# Fitting an antibody Fv to a Streptomyces HEAT repeat protein

This site on a Streptomyces HEAT repeat domain-containing protein poses a mixed chemical problem. A binder must cover hydrophobic side chains scattered among charges on the helices, and accommodate a glycine-rich tail that offers much exposed backbone.

Target: MTSNAGTEPRTDRTGPDRSASMRDAVSDSWSVRAAAGRRLAADAEVPEVAVVLGRLLLDAHNTFVTRETAEALLLRGDVPGLRLVLAALATADAQSGDQIQSAILNVCEQSREDIERLSELAAALVPDRDAGVREEARGLLGPGR

Starting Fv: VH: QVQLQESGAEVMKPGASVKISCKATGYTSKHSATEWMKQRPGGGLEYIGEIYAEIGFTYYNEKFKGKATFTADTSSNTAYMQLSSLTSEDSAVYYCARISLLYGYWGQGTTLTVSS VL: DIELTQSPATLSVTPGDSVSLSCRASQSVHLSLHWYQQKSHEPPRLLIKYASQLLSGIPSRFSGSGSGTDFTLSINSVETEDFGMYFCGQTKGGSKTFGGGTKLEIK

A model of the two together, with the target as the first chain:
């Protein structure tokens, strides 16, 4: 039924690839960290991966890592991906916040269909239990089009 | 096409309560909020809060907690704002708006005058 | 609350002039700054969202720029229908506040 017949407990489809990406996420090279963010986004529902993605979204040294990680999470097209992006935005500094908002524009607002999906995903986060996520979801839905 | 029609102007005495309605006609998304704003003469806009009627969620600006209460009747696509314990500082034009990523429609405004 | 300070309070211009209106935020709002126009006896109308994105149906003579704390609305070659009040508003993190407005009036 997917990558590991008979043994897949749901969270690790290609263990060595995830482990390598997790190591890459702490590389001194920003391009290696950005690539890790792109690859790890597929596993955003895995708790330890979500923690790493949160750090990459707020990368201390290069907002390109922020941007690439945010776009990859948004390309999932689902609530878990958007939630991580909004949680990061809630605490982002000016430079990281600009990049995260630009990622939302680039991935989620390029067509009427994109905008309708973003509205649905953000609305699901308005009642979120985390205040930062709630506030950013409301902010995202605020202005009319 | 969407239009928002607010209830008519009100003249009220201090201490009373008033309920302003905002009826939407035309298509609106179930994800859209009805937002409420206050504008005093010659002044800027103040955000009061919003209600997502289909989600069942409300948010109030802290400044207006205890003053404003939002309700909605989804079957008639009408949102309501009640203002309580009116004072002269509540005299203003009140706007409703249906705002989402896809559209932003505003009502025509409801003028409230609170005087003795 | 994030305060938005608009300047100037009033701009008096002749049709055909080009103008710039300023909005400054007390802290970064990233790109979540929007511009509204309000004519006498009318509700506000959204012109520009997210600093620079012009809404459908708004003339191309309007443009916006900025991020963080400093934002500008520009009108190239003001037309007679452009006179009125202009407000900036921000929506960062669900916070929603408005500037005090700039009145654009005929000289």
């Amino acid at each position: 039924m997917t990558s590991n017949a008979g043994t897949e407990p749901r969270t690790d489809r290609t263990g060595p690839d995830r482990s390598a990406s997790m190591r890459d996420a702490v590389s001194d090279s920003w391009s290696v960290r950005a690539a890790a963010g792109r690859r790890l986004a597929a596993d955003a529902e895995v708790p330890e991966v979500a923690v790493v993605l949160g750090r990459l979204l707020l990368d201390a040294h290069n907002t390109f890592v922020t941007r690439e990680t945010a776009e990859a999470l948004l390309l999932r097209g689902d609530v878990p991906g958007l939630r991580l992006v909004l949680a990061a935005l809630a605490t982002a500094d000016a430079q990281s916040g600009d990049q995260i908002q630009s990622a939302i524009l680039n991935v989620c607002e390029q067509s009427r269909e994109d905008i309708e999906r973003l509205s649905e995903l953000a609305a699901a986060l308005v009642p979120d239990r985390d205040a930062g996520v709630r506030e950013e979801a409301r902010g995202l839905l605020g202005p009319g089009r | 096409q969407v239009q928002l029609q607010e209830s008519g102007a009100e003249v009220m005495k201090p201490g009373a309560s008033v309920k302003i309605s905002c009826k939407a006609t035309g298509y609106t998304s179930k994800h859209s909020a009805t937002e409420w704003m206050k504008q005093r003469p010659g002044g800027g806009l103040e955000y009061i809060g919003e209600i997502y009627a289909e989600i069942g969620f409300t948010y109030y600006n802290e400044k207006f907690k205890g003053k404003a209460t939002f309700t909605a009747d989804t079957s008639s696509n009408t949102a309501y704002m009640q203002l309580s314990s009116l004072t002269s500082e509540d005299s203003a034009v009140y706007y409703c708006a249906r705002i989402s990523l896809l559209y932003g429609y505003w009502g025509q405004g409801t003028t409230l005058t609170v005087s003795s | 609350d994030i305060e938005l300070t608009q300047s100037p309070a009033t701009l008096s211009v002749t049709p055909g002039d080009s103008v710039s209106l300023s909005c400054r935020a007390s802290q970064s709002v990233h790109l979540s700054l929007h511009w509204y126009q309000q004519k006498s006896h009318e509700p506000p109308r959204l012109l520009i969202k997210y600093a620079s994105q012009l809404l459908s149906g708004i003339p191309s003579r309007f443009s916006g720029s900025g991020s963080g704390t400093d934002f500008t609305l520009s009108i190239n070659s003001v037309e007679t229908e452009d006179f009125g009040m202009y407000f900036c508003g921000q929506t960062k993190g669900g916070s929603k506040t408005f500037g005090g407005g700039t009145k654009l009036e005929i000289k």

All structures and binding effects here are computed estimates, still awaiting experimental confirmation. Binder residues carry H: or L: for the heavy or light chain, target residues have no prefix, and numbering is sequential along each chain.

Initially, H:E50 forms a salt bridge with R138, H:Y52 and H:F57 cover V126, and the light chain hydrogen-bonds to Q101. Each step modifies the template, the best design so far.

1. L:Y50P replaces a CDR-L2 tyrosine resting on P143. For this variant, the predicted interface is better, and it becomes the template. The proline meets R145, and H:L101 gains a backbone hydrogen bond to that residue, although L:G94 loses one to E135. The smaller ring may let the tail settle differently among these neighbours.

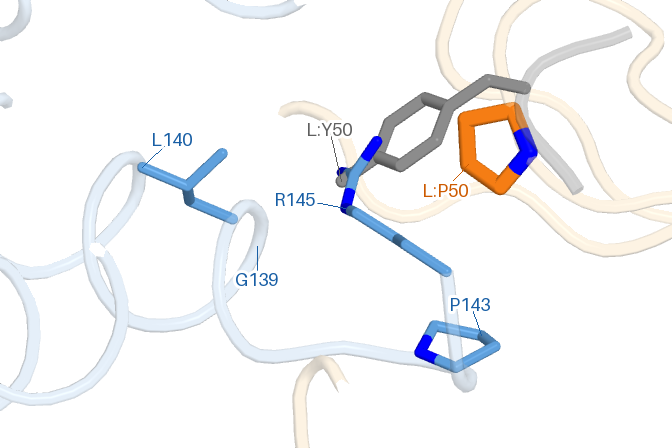
L:Y50P, with the old side chain gray, the new one orange, and target residues G139, L140, P143 and R145 blue. Only one of the repeated predictions is pictured each time, with dashes for its possible hydrogen bonds; some don't hold up in repeat predictions, and the text doesn't count them.

2. H:L101F alters a CDR-H3 leucine that contacts I115, L118, S119, L141 and R145. My expectation from the model is that it greatly weakens binding. The phenylalanine touches E109, I115 and R145, giving up the other contacts and the backbone bond to R145. The ring probably cannot fit where leucine sits.

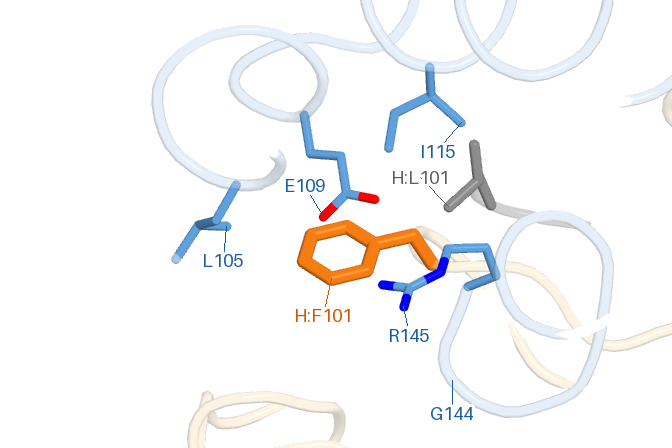
H:L101F near E109, I115 and R145, with the old binder laid onto the new pose.

3. H:Y103K exchanges a CDR-H3 tyrosine that only grazes G144. Predicted affinity for the target worsens. The lysine finds no steady partner, and H:L101 loses L118 and L141, which suggests that the tyrosine helps by supporting the loop.

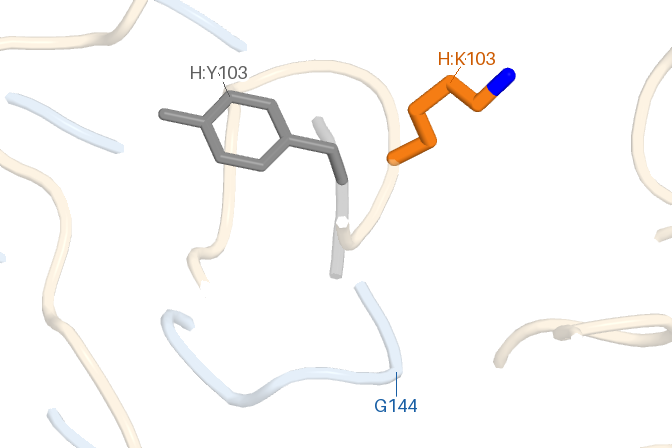
H:Y103K beside G144.

4. H:I99M/H:L101S/H:L102D/L:G94N changes both CDR3 loops. H:I99 lies against G142 and P143, the leucines share I115, and the L:G94 backbone bonds to R138. When it comes to this set, modelled binding gets much worse. No reliable pose emerges to explain why, though placing polar groups beside hydrophobic I115 is one plausible cost.

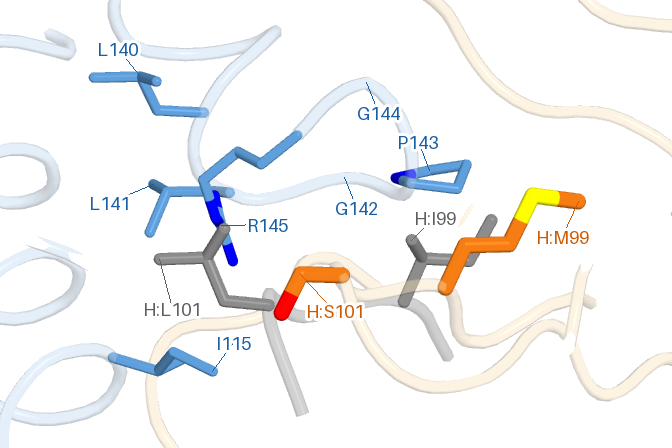
H:L101S and H:I99M with I115 and the stretch from L140 to R145.

5. H:L102F enlarges the CDR-H3 leucine lying against R112 and I115. Relative to the template, it is predicted to bind far worse. The ring keeps both partners and adds S111, but H:S100 loses its backbone bond to G144 and H:F57 leaves R134. Accommodating the bulk seems to disturb contacts elsewhere.

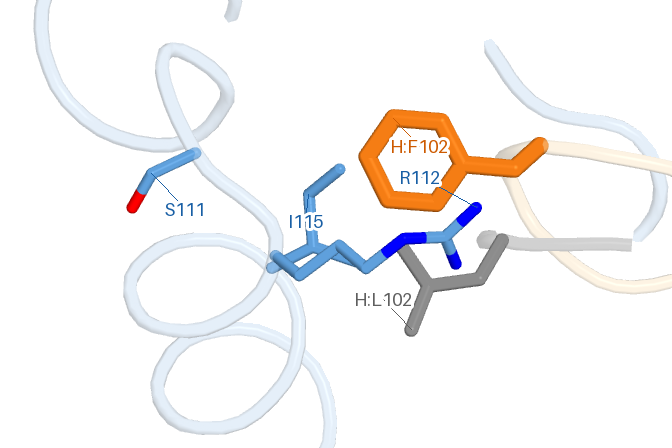
H:L102F near S111, R112 and I115, with the old binder laid onto the new pose.

6. H:Y52W/H:F57L/H:L101W/L:A51S alters the CDR-H2 aromatics over V126, the leucine between I115 and L141, and a CDR-L2 alanine that brushes L105. For this variant, the computed interface is far worse. Its placement is too uncertain to read contacts from. Tryptophan at H:101 may repeat the crowding suspected in step 2, but its effect is not isolated.

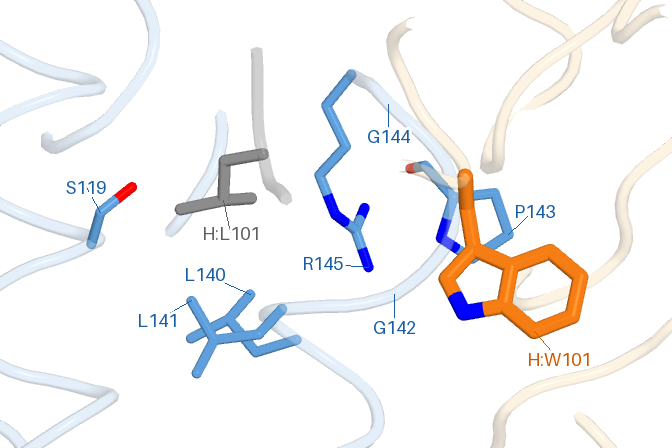
H:L101W near S119, L141 and R145, with the variant laid onto the template's pose.

7. H:E50L/H:Y52F/H:L101I/L:K49R replaces two CDR-H2 partners of R138, the same leucine, and a framework lysine bonded to the R145 backbone. I expect from the model that this weakens binding severely. The pose shifts: H:F52 meets A123 and L141, H:I101 moves to R112, and L:R49 pairs with E109. R138 loses both its salt bridge and its hydrogen bond from H:Y47, probably an important part of the penalty.

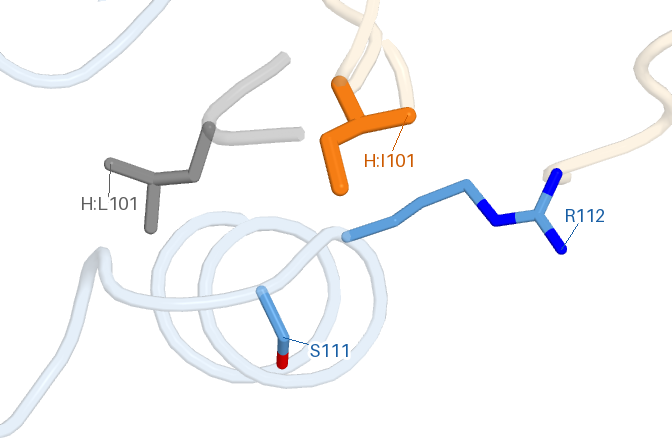
H:L101I near S111 and R112, with the old binder laid onto the new pose.

8. H:H31N/H:L101A/L:K49W/L:T91K changes that leucine and lysine again, along with a CDR-H1 histidine touching S119, E120 and A123 and a CDR-L3 threonine touching P143. Predicted affinity improves, and all four substitutions enter the template. H:N31 keeps A123, H:A101 makes a backbone bond to L141, and L:W49 lies against P143 and R145. L:K91 sits close to R138 despite their like charges. A compact alanine and a broad indole may suit the tail, but no substitution can be credited alone.

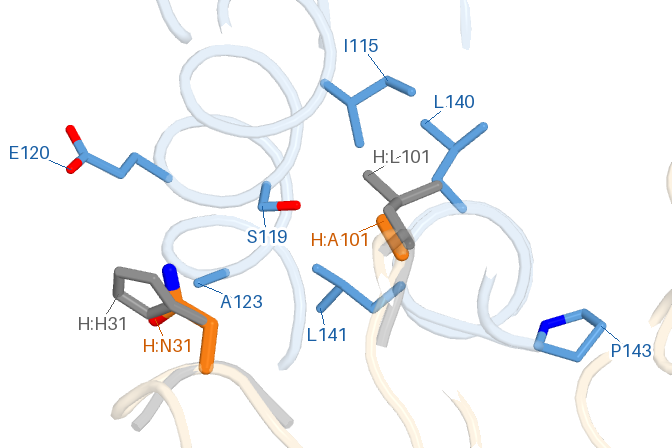
H:L101A and H:H31N with I115, S119, E120, A123 and L141.

9. H:F57Y/L:L31Y/L:K92L/L:G94N spans three loops. H:F57 contacts V126, P127, R134 and R138, L:L31 holds Q101, L:K92 forms a salt bridge with E136, and L:G94 bonds to R138. With this combination, computed binding gets much worse, and no dependable pose is found. Leucine cannot keep the salt bridge, and asparagine may strain a backbone suited to glycine, but both explanations are conjecture.

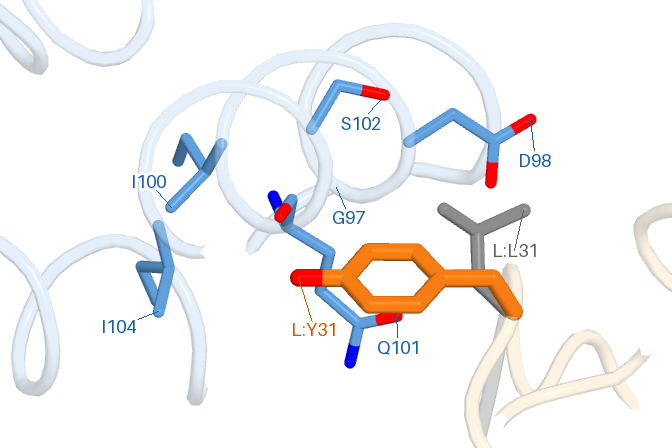
L:L31Y near G97, D98 and Q101, with the variant laid onto the template's pose.

10. H:Y59W/H:S100A/H:Y103V/L:P50L replaces a CDR-H2 tyrosine against R138, a serine whose backbone bonds to G144, a tyrosine skimming the tail, and a proline now without a steady partner. Against the template, it is expected to bind far worse. H:W59 retains R138 and L:L50 reaches L105, but neither new CDR-H3 residue engages the target. H:Y47 and H:Y52 also release R138, so the cost may be spread between that arginine and the tail.

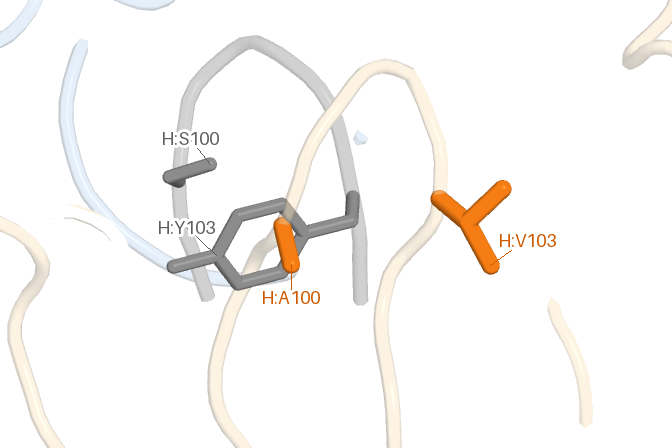
H:S100A and H:Y103V, with the old binder laid onto the new pose and no target residue close enough to draw.

11. L:P50Y returns that unengaged proline to tyrosine. For this variant, the modelled interface is better, and it becomes the template. The tyrosine only brushes Q101, E109 and L140, but backbone bonds form from H:A101 to R145 and from H:L102 to R112, while L:W49 gains L105. Since step 1 favours the opposite exchange, the preference probably depends on the substitutions from step 8, perhaps the adjacent tryptophan.

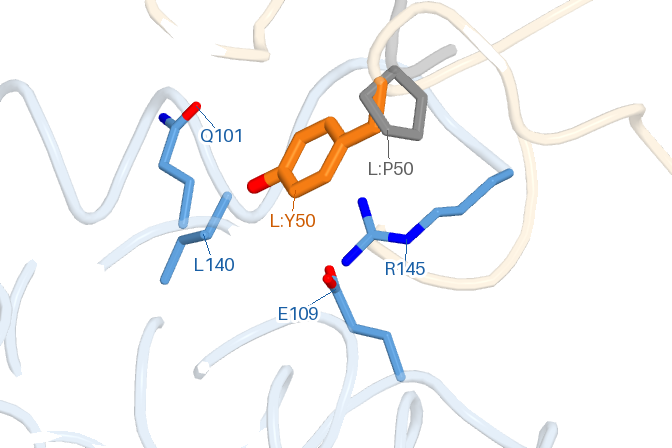
L:P50Y with Q101, E109, L140 and R145.

12. H:G104T adds a side chain to a CDR-H3 glycine whose backbone bonds to G144. My reading of the prediction is that it weakens binding. Threonine makes only glancing contact with G142, P143 and G144, and the bond disappears, as does that between H:L102 and R112. A branched residue may resist the conformation glycine adopts.

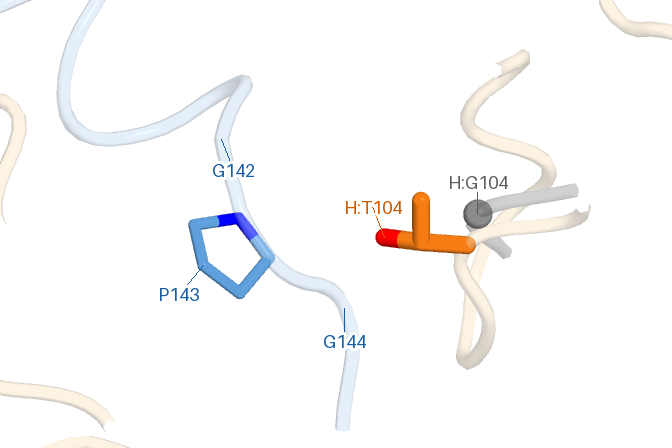
H:G104T beside G142, P143 and G144.

13. H:S32A removes a hydroxyl from a CDR-H1 serine with no stable target contact. Predicted affinity is about the same, so the template stands. Alanine is equally unengaged, suggesting the hydroxyl contributes little.

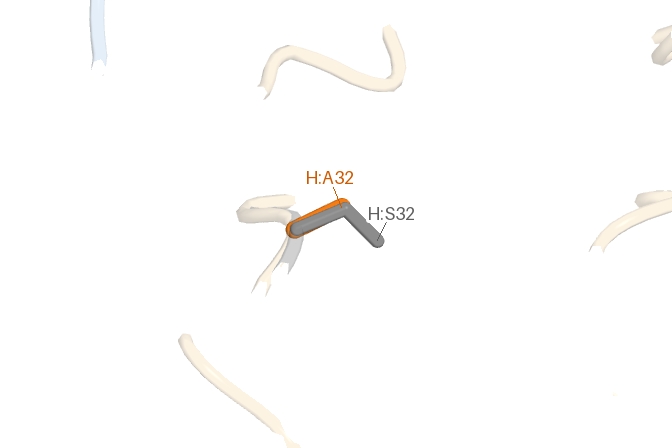
H:S32A, with no target residue near enough to draw.

14. L:S95T adds a methyl group to a CDR-L3 serine that also lacks a steady target partner. Here, modelled binding stays roughly where it is, and the template keeps serine. Threonine makes no lasting contact either, which probably explains the indifference.

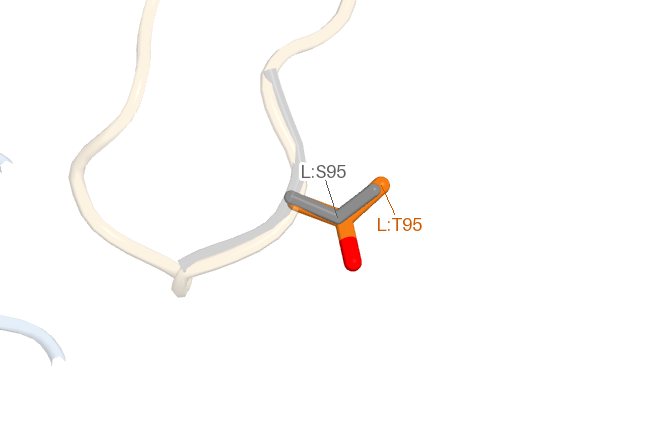
L:S95T, with no target residue within drawing range.

The best design is the template from step 11, carrying H:H31N/H:L101A/L:K49W/L:T91K. It has a confidently modelled interface and is predicted to bind far better than the starting Fv.

Final Fv: VH: QVQLQESGAEVMKPGASVKISCKATGYTSKNSATEWMKQRPGGGLEYIGEIYAEIGFTYYNEKFKGKATFTADTSSNTAYMQLSSLTSEDSAVYYCARISALYGYWGQGTTLTVSS VL: DIELTQSPATLSVTPGDSVSLSCRASQSVHLSLHWYQQKSHEPPRLLIWYASQLLSGIPSRFSGSGSGTDFTLSINSVETEDFGMYFCGQKKGGSKTFGGGTKLEIK

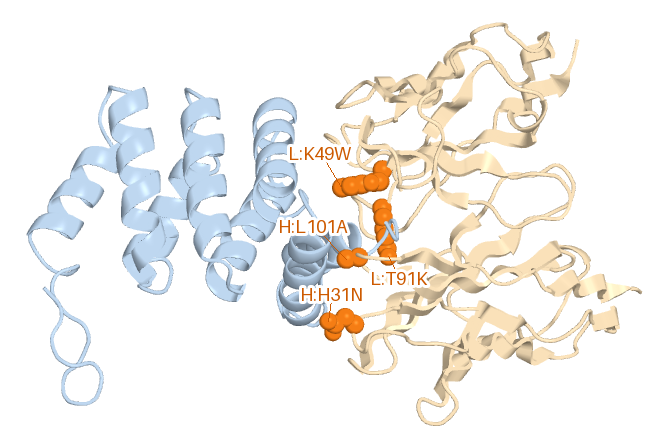
The final complex, with the target pale blue, the binder pale orange, and side chains that differ from the start as orange spheres.

The predictions favour a binder that surrounds R138 with an acid at H:50, a hydrogen-bonding tyrosine at H:47 and aromatics at H:52, H:57 and H:59. The light chain adds hydrogen bonds from L:L31 and L:S32 to Q101, and a positive charge at L:92 opposite E136. These roles rest on modelled contacts, as none is tested singly.

In CDR-H3, they favour leucine at H:102 against R112 and I115, tyrosine at H:103, and small residues at H:101 and H:104 whose backbones bond to the tail. Alanine at H:101 is supported only as part of a set that includes tryptophan at L:49, and in that setting tyrosine is preferred to proline at L:50. They argue against aromatic bulk at H:101 or H:102, lysine at H:103, branching at H:104, and combinations that strip R138 of its partners.